Target, prefoldin subunit 4 from fungi: MELLPEGQTNTTTEVTWEDQQKINKFSTLVTAKDDYISELEKAKSEKEYLDDLALELELVDDEEKINYKIGEAFVLLKATDAVARIEKENEDLDSKISNLESKIEELDETLNELKVQLYAKFGKNINLER

Starting design, a minibinder of 75 residues: SERLQRLQSQLEATVETKETLKQMLAERLAEEAQGDNTEMNKDAIDQLEQAIFFNGIFIEQLEREIREEIERLAQ

This is the structural model for those sequences.
């Protein structure tokens, strides 16, 4: 059986085992990229929240206690202690964001390579755009 | 024969891959039903659907080649 877009005639392109593996890989990598992007957006939102909180805490008296979330529990901390924890959490988030951005970039490079190869073989018979 | 065994192995793997892709698609459709209508989720759905379609066609191609190889070996 040969792959043809509807309405096209005369030219048939057989799918090899290797071609089928590339098609499968492309679809799974698009899915993985979507997962990384979702995780990245969550990390960036958390960082923005912590940045805003740190600024607000600079206006609070150093010895004033605030409720600070650690895991699933809230702990009373001095404002200065909360700021110090936020600074460490921001460093961890910066590292996570950088890692996710690097992974997404690697996926984009691989996806582009697959796209070039698959379009060279299948042309209009495959749609790899969004 | 070595060729027949290779074709049968490829058929089994392709069927398994198609089922895996269908599970991934079901997860994405559930996310869409929960309100995740991002461009990336729609792109993932479209690519999974296309890959499932190609796997279905490739399964039919492998089944035909297997039948032809069995007939050749019977000669």

The site runs along the target's helical stretch from W17 to I37 and takes in two loop segments, E14 to T16 and N125 to R130. The binder faces it with two helices.

All structures and binding outcomes here are computed predictions, with nothing measured. Each variant makes one replacement in the binder and is compared with the parent, the best design up to that point.

## Variant 1: position 10

Q: Binder Q10, in the first helix, rests against target W17. What comes of changing Q to Y at position 10?

A: The variant ranks level with the parent, which stays. Y10 also lies against W17, and a contact between binder E60 and target M1 disappears. Aromatic rings can pair favorably, but this one reaches no new partner.

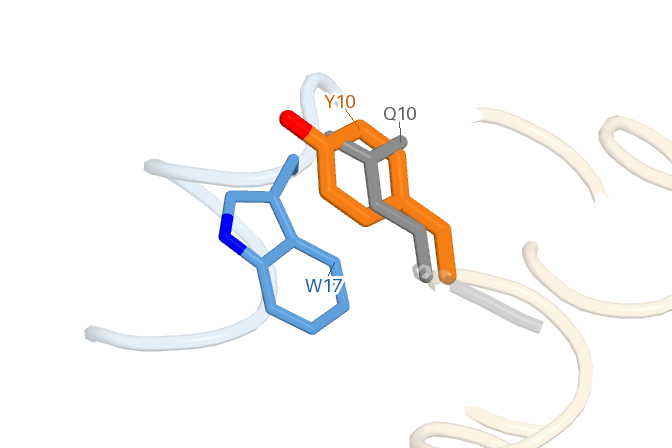
Q to Y at position 10 beside target W17, with the old side chain in gray, the new one in orange and target residues in blue. Throughout, dashed lines are the polar contacts of just the one model drawn; the description keeps to bonds found in a majority of the models.

## Variant 2: position 58

Q: Binder F58, in the second helix, lies against target V15, T16, W17 and Q20. What does F to Y at position 58 do?

A: Computed binding holds steady, so F58 remains. Tyrosine keeps these neighbors and adds a hydrogen bond to the backbone of target W17. That bond may only repay the cost of drawing the hydroxyl out of water.

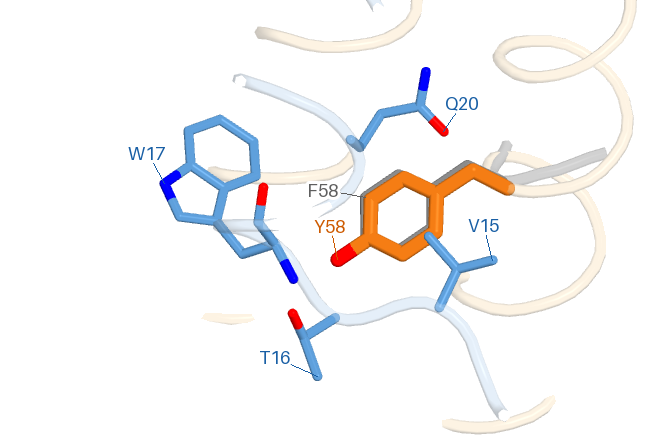
F to Y at position 58, with target V15, T16, W17 and Q20.

## Variant 3: position 39

Q: Binder E39, in the second helix, only grazes target R130. How does E to D at position 39 fare?

A: The ranking hardly moves, and the parent is kept. The shorter acid has no lasting contact with the target, and binder E60 again leaves target M1. The brush with R130 was probably worth little.

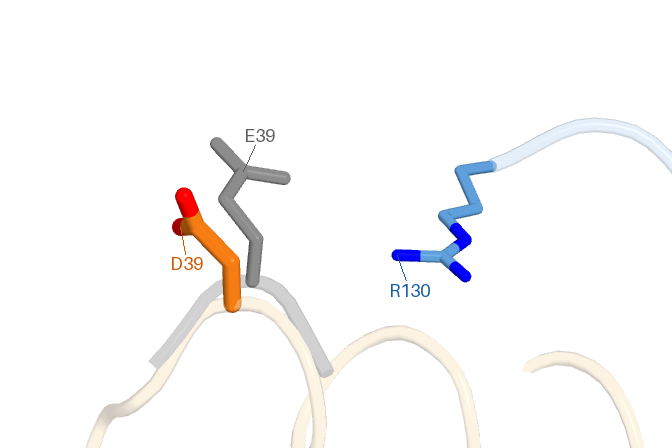
E to D at position 39, with target R130.

## Variant 4: position 47

Q: Binder Q47, in the second helix, sits among target F26, S27, V30 and L128 and hydrogen bonds to the backbone of target N127. What follows from Q to S at position 47?

A: Computed binding goes down, and Q47 stays. Serine touches target S27, V30 and R130 but gives up F26, L128 and the hydrogen bond. Binder M24, I57 and E60 also lose touch with target T28, L3 and M1, respectively. Serine is probably too short to bridge the target's helix and loop as glutamine does.

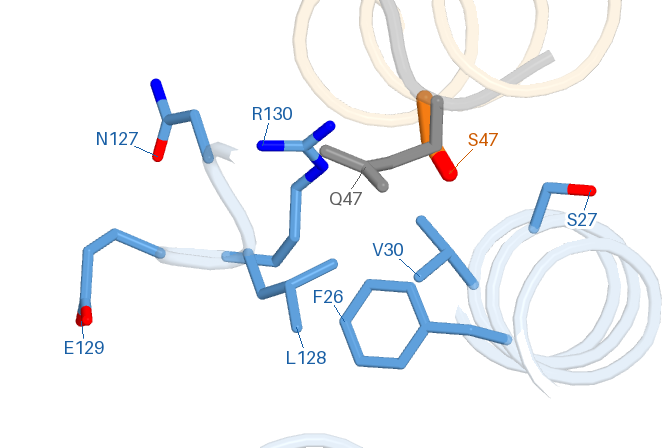
Q to S at position 47, with target residues including F26, S27, V30, N127 and L128.

## Variant 5: position 17

Q: Binder T17, in the first helix, meets target N24. What is the effect of T to L at position 17?

A: This variant ranks lower and is set aside. Leucine still meets N24, while binder I57 and E60 part from target L3 and M1. The contacts give no clear cause, though a larger, wholly nonpolar side chain may sit poorly beside asparagine's amide.

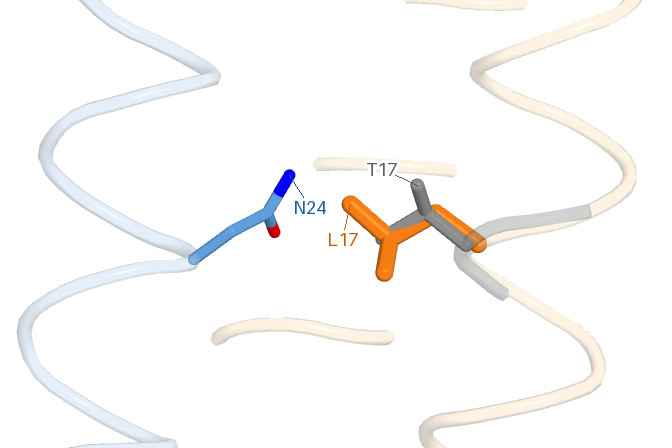
T to L at position 17, with target N24.

## Variant 6: position 13

Q: Binder A13, in the first helix, sets its methyl group against target W17. What happens with A to G at position 13?

A: There is no real change in rank, and A13 is retained. Glycine loses the W17 contact, and binder E60 loses target M1. The methyl group seems to contribute little.

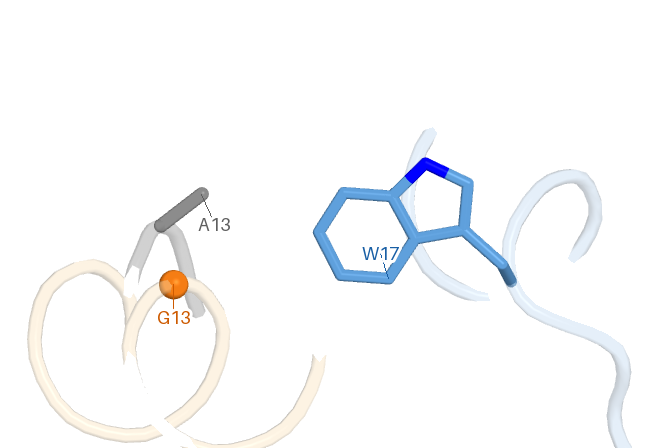
A to G at position 13, with target W17.

## Variant 7: position 55

Q: Binder N55, in the second helix, hydrogen bonds to target N24. Where does N to R at position 55 leave the design?

A: It ranks far lower, and the parent stands. The prediction cannot place this binder on the target reliably, so no new contacts can be read. Asparagine's compact amide can both donate and accept hydrogen bonds, whereas arginine is long and positively charged. It may not fit here, or may be repelled by target K22 and K25.

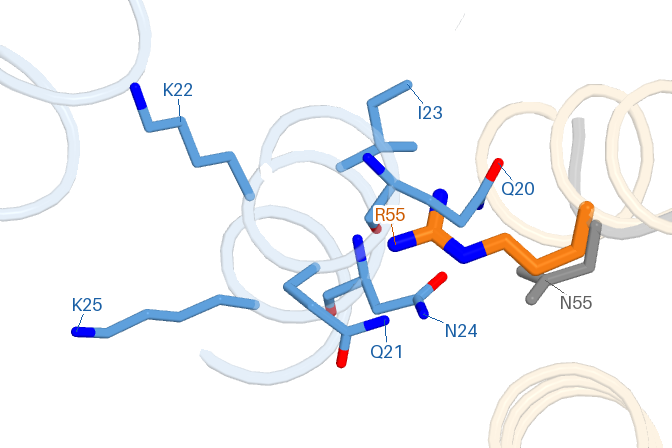
N to R at position 55, laid onto the parent's pose, with target Q20 through K25.

## Variant 8: position 47

Q: Binder Q47 touches target F26, S27, V30 and L128 and bonds to the backbone of target N127. What about Q to N at position 47, which keeps the amide on a shorter stem?

A: The variant ranks lower, so glutamine remains. N47 touches target F26 and S27, and both it and binder L48 form backbone hydrogen bonds with S27. The links to target V30, L128 and N127 are gone, as is that of binder E60 to target M1. Serine and asparagine both miss N127 and L128, which suggests that reaching this loop matters.

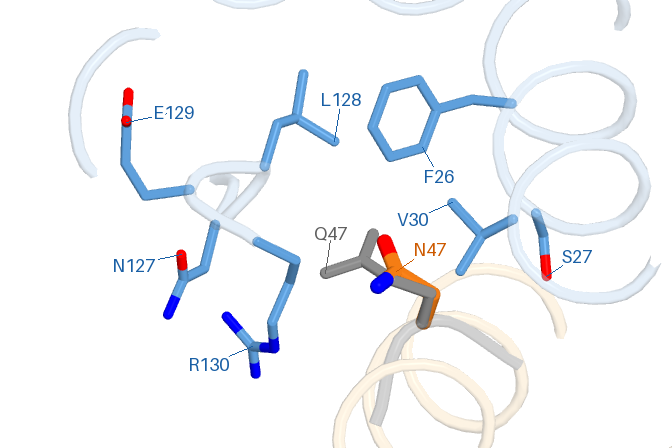
Q to N at position 47, with target residues including F26, S27, V30, N127 and L128.

## Variant 9: position 28

Q: Binder R28, in the first helix, forms salt bridges with target D34 and D35, leans on D34 and hydrogen bonds to the backbone of target T31. What does R to K at position 28 bring?

A: Computed binding goes up, and this variant becomes the parent. K28 keeps the salt bridges but drops arginine's other contacts. Binder N41 gains a backbone hydrogen bond with target D34, binder E60 leaves target M1, and binder E31 comes near the like charge of target D35. With gains and losses mixed, the cause is uncertain. Lysine's smaller tip may let the binder settle better against the acidic pair.

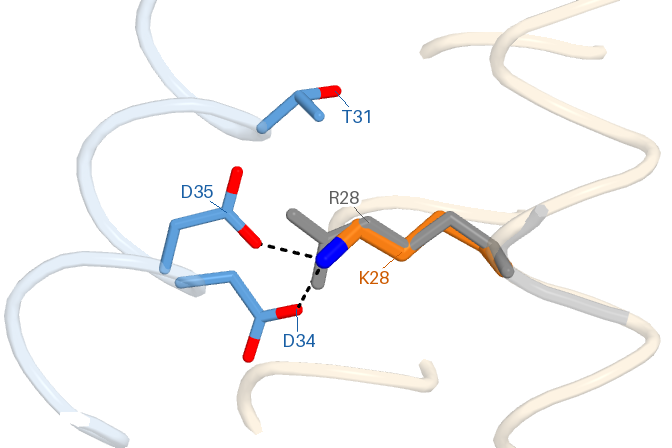
R to K at position 28, with target T31, D34 and D35.

## Variant 10: position 10

Q: In the K28 parent, binder Q10 still rests on target W17. How does Q to Y at position 10 do in this setting?

A: Once more the rank is essentially unchanged, and Q10 stays. Tyrosine simply takes over the W17 contact. In neither parent does a ring here show an advantage.

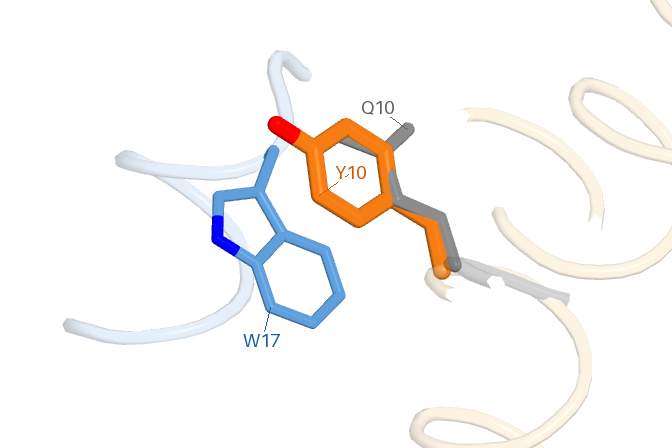
Q to Y at position 10 in the K28 parent, with target W17.

## Variant 11: position 58

Q: Binder F58 still lies against target V15, T16, W17 and Q20. What does F to Y at position 58 do alongside K28?

A: The two designs rank about equally, and the parent is kept. Tyrosine holds the same neighbors and again bonds to the backbone of target W17. An added hydrogen bond need not improve a design.

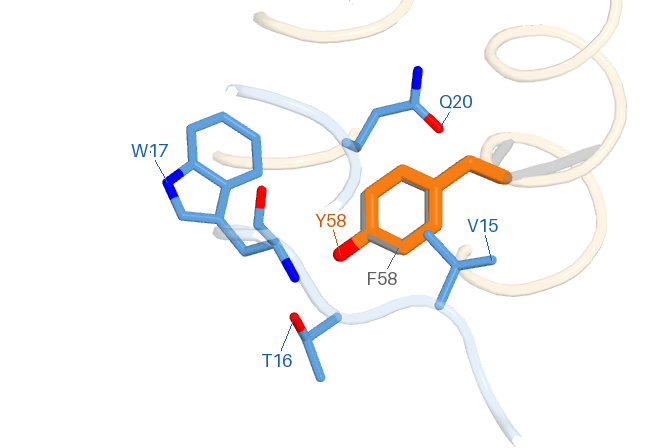
F to Y at position 58 in the K28 parent, with target V15, T16, W17 and Q20.

## Variant 12: position 40

Q: Binder M40, in the second helix, spreads across target V30, K33, D34 and I37. What results from M to N at position 40?

A: Computed binding stays about where it was, and M40 remains. Asparagine keeps target D34 and I37 but no longer reaches V30 or K33. Methionine's wider nonpolar coverage appears dispensable in this parent.

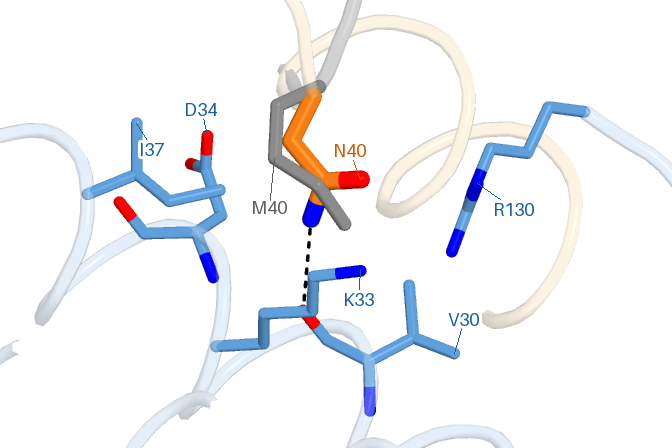
M to N at position 40, with target V30, K33, D34, I37 and R130.

## Variant 13: position 54

Q: In this parent, binder F54 in the second helix nestles against target I23, F122 and I126. How does F to W at position 54 compare?

A: It ranks alongside the parent, which is retained. Tryptophan keeps target I23 and F122, loses I126 and picks up V15 and N125. This largely nonpolar patch seems to accept either ring, with the exchanged contacts roughly balancing.

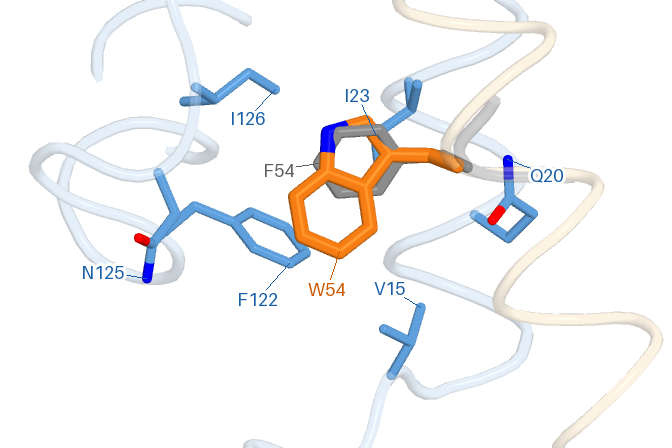
F to W at position 54, with target V15, Q20, I23, F122, N125 and I126.

## Variant 14: position 57

Q: Binder I57, in the second helix, has no lasting target contact in this parent. What comes of I to P at position 57?

A: The rank barely shifts, and I57 stays. Proline makes no steady contact either, and binder A13 slips off target W17. Proline lacks the backbone hydrogen that a helix uses for bonding, so this tolerance is weak evidence that a real helix would accept it.

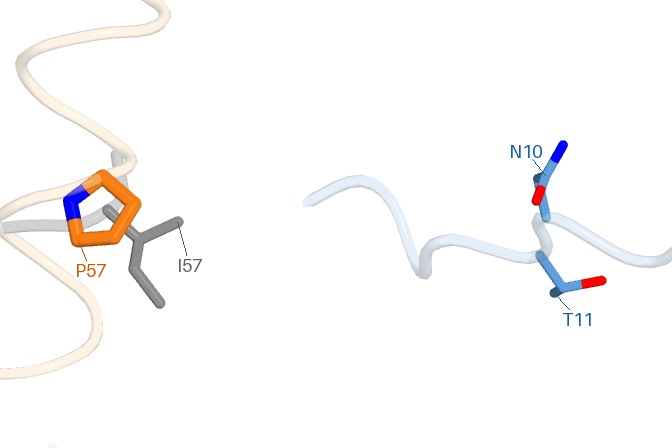
I to P at position 57, with target N10 and T11.

## Variant 15: position 57

Q: With binder I57 still making no steady target contact, what does I to M at position 57 achieve?

A: Computed binding is much the same, and the parent carries on. Methionine is flexible and suits helices, but it finds no stable partner on the target. Like proline, it suggests that this position has little say in the interface.

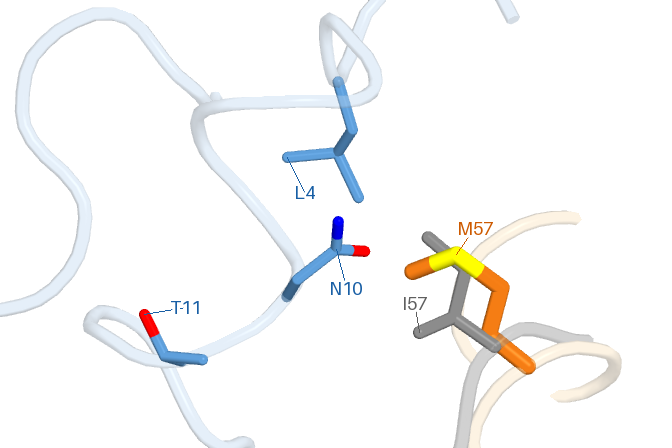
I to M at position 57, with target L4, N10 and T11.

## Variant 16: position 68

Q: Binder E68, late in the second helix, holds no regular contact with the target. What is the result of E to L at position 68?

A: The variant draws level with the parent, so E68 is kept. Leucine also stays clear of the target. A nonpolar side chain presumably needs a surface to bury against before it can help.

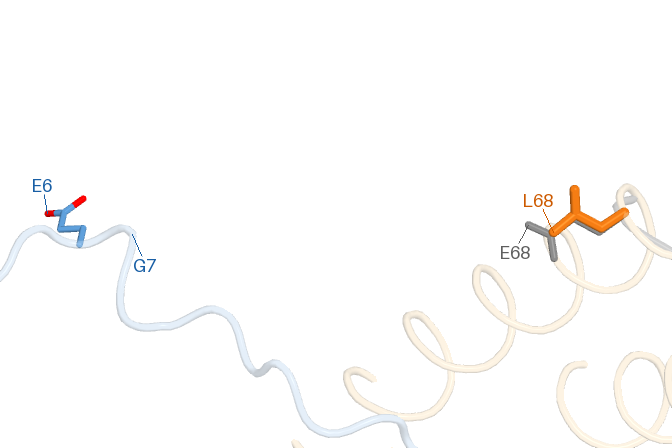
E to L at position 68, with target E6 and G7.

## Variant 17: position 43

Q: Binder D43, in the second helix, lies against target R130. What happens with D to F at position 43?

A: The variant ranks higher and takes over as the parent, now carrying K28 and F43. The ring contacts target F26, V30, L128, E129 and R130. Binder K28 also comes to rest on target T31, while binder D36 nears the like charge of target D34. The gain probably comes from covering nonpolar surface between the target's helix and loop, which the small, charged aspartate left unused.

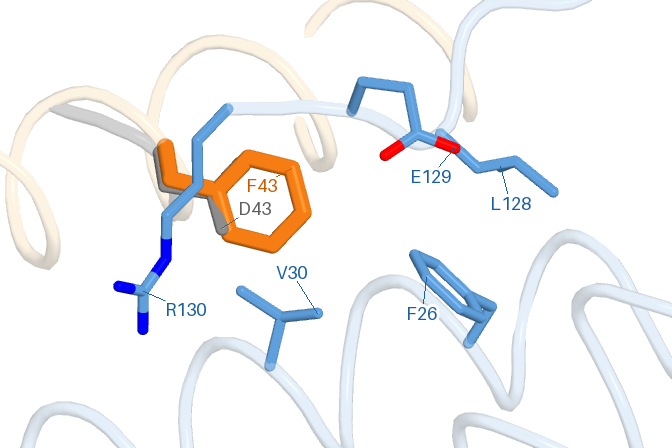
D to F at position 43, with target F26, V30, L128, E129 and R130.

## Variant 18: position 43

Q: Binder F43 touches target F26, V30, L128, E129 and R130. What does F to L at position 43 do?

A: Neither design clearly outranks the other, and F43 stays. Leucine keeps target V30, E129 and R130 but loses F26 and L128. Target R130 gains a salt bridge with binder D46 and a contact with the like-charged binder K42. A sizable nonpolar side chain may be enough here, although the new salt bridge could be offsetting lost packing.

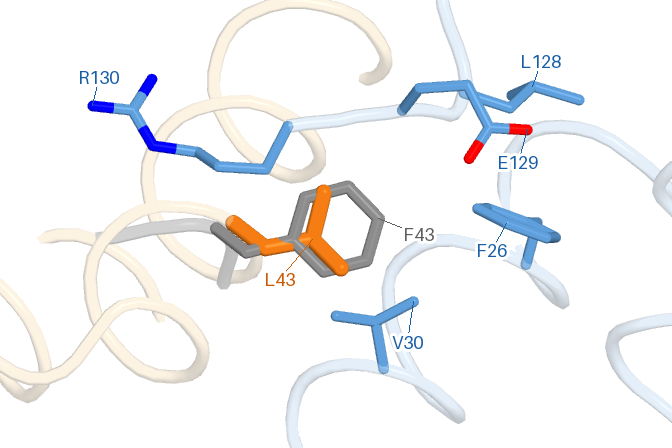
F to L at position 43, with target F26, V30, L128, E129 and R130.

## Variant 19: position 58

Q: Binder F58 covers target V15, T16, W17 and Q20. How does the design respond to F to S at position 58?

A: Computed binding shows little change, and F58 is retained. Serine touches only target Q20, with which it forms a hydrogen bond. Binder F53 now meets target L3, binder F54 meets target V15, and binder N55 gains a backbone hydrogen bond with Q20. These neighbors may compensate for the missing ring.

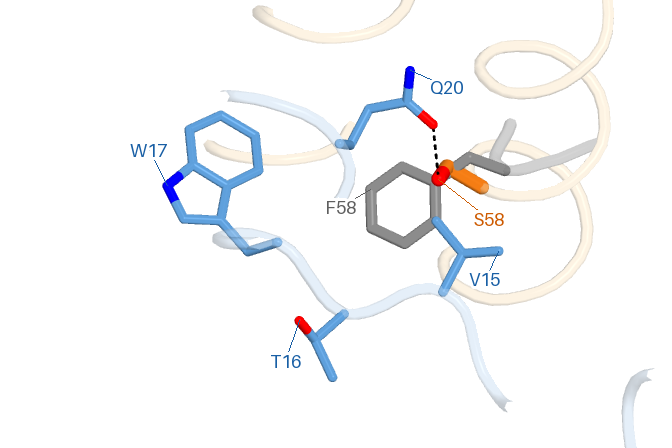
F to S at position 58, with target V15, T16, W17 and Q20.

## What the target wants

The best design overall comes from variant 17 and carries R to K at position 28 and D to F at position 43. It ranks far higher than the starting design, and its interface is predicted with confidence.

Final design: SERLQRLQSQLEATVETKETLKQMLAEKLAEEAQGDNTEMNKFAIDQLEQAIFFNGIFIEQLEREIREEIERLAQ

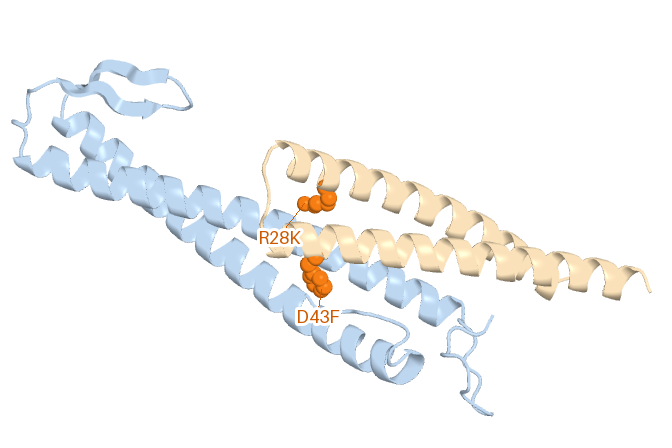
The whole final complex, with the target in pale blue, the binder in pale orange and the side chains that differ from the start as orange spheres.

The predictions favor a binder that engages the target's helix and its N125 to R130 loop together. At binder position 43 they favor a sizable nonpolar side chain, phenylalanine or leucine, against target V30 and the loop. At position 47 they favor glutamine, which is long enough to lie along target F26 and V30 while bonding to the backbone of N127. Facing target D34 and D35, lysine at position 28 ranks higher than arginine. Around target N24, the modest polar side chains of binder T17 and N55 rank higher than the larger ones tried.

Other positions allow more freedom. Binder position 54 takes either phenylalanine or tryptophan against target I23, and position 58 takes phenylalanine, tyrosine or even serine. The replacements tried at positions 10, 13, 39, 40, 57 and 68 make little difference to computed binding.

The predictions argue against shortening binder Q47, against leucine at position 17 and, most strongly, against arginine at position 55.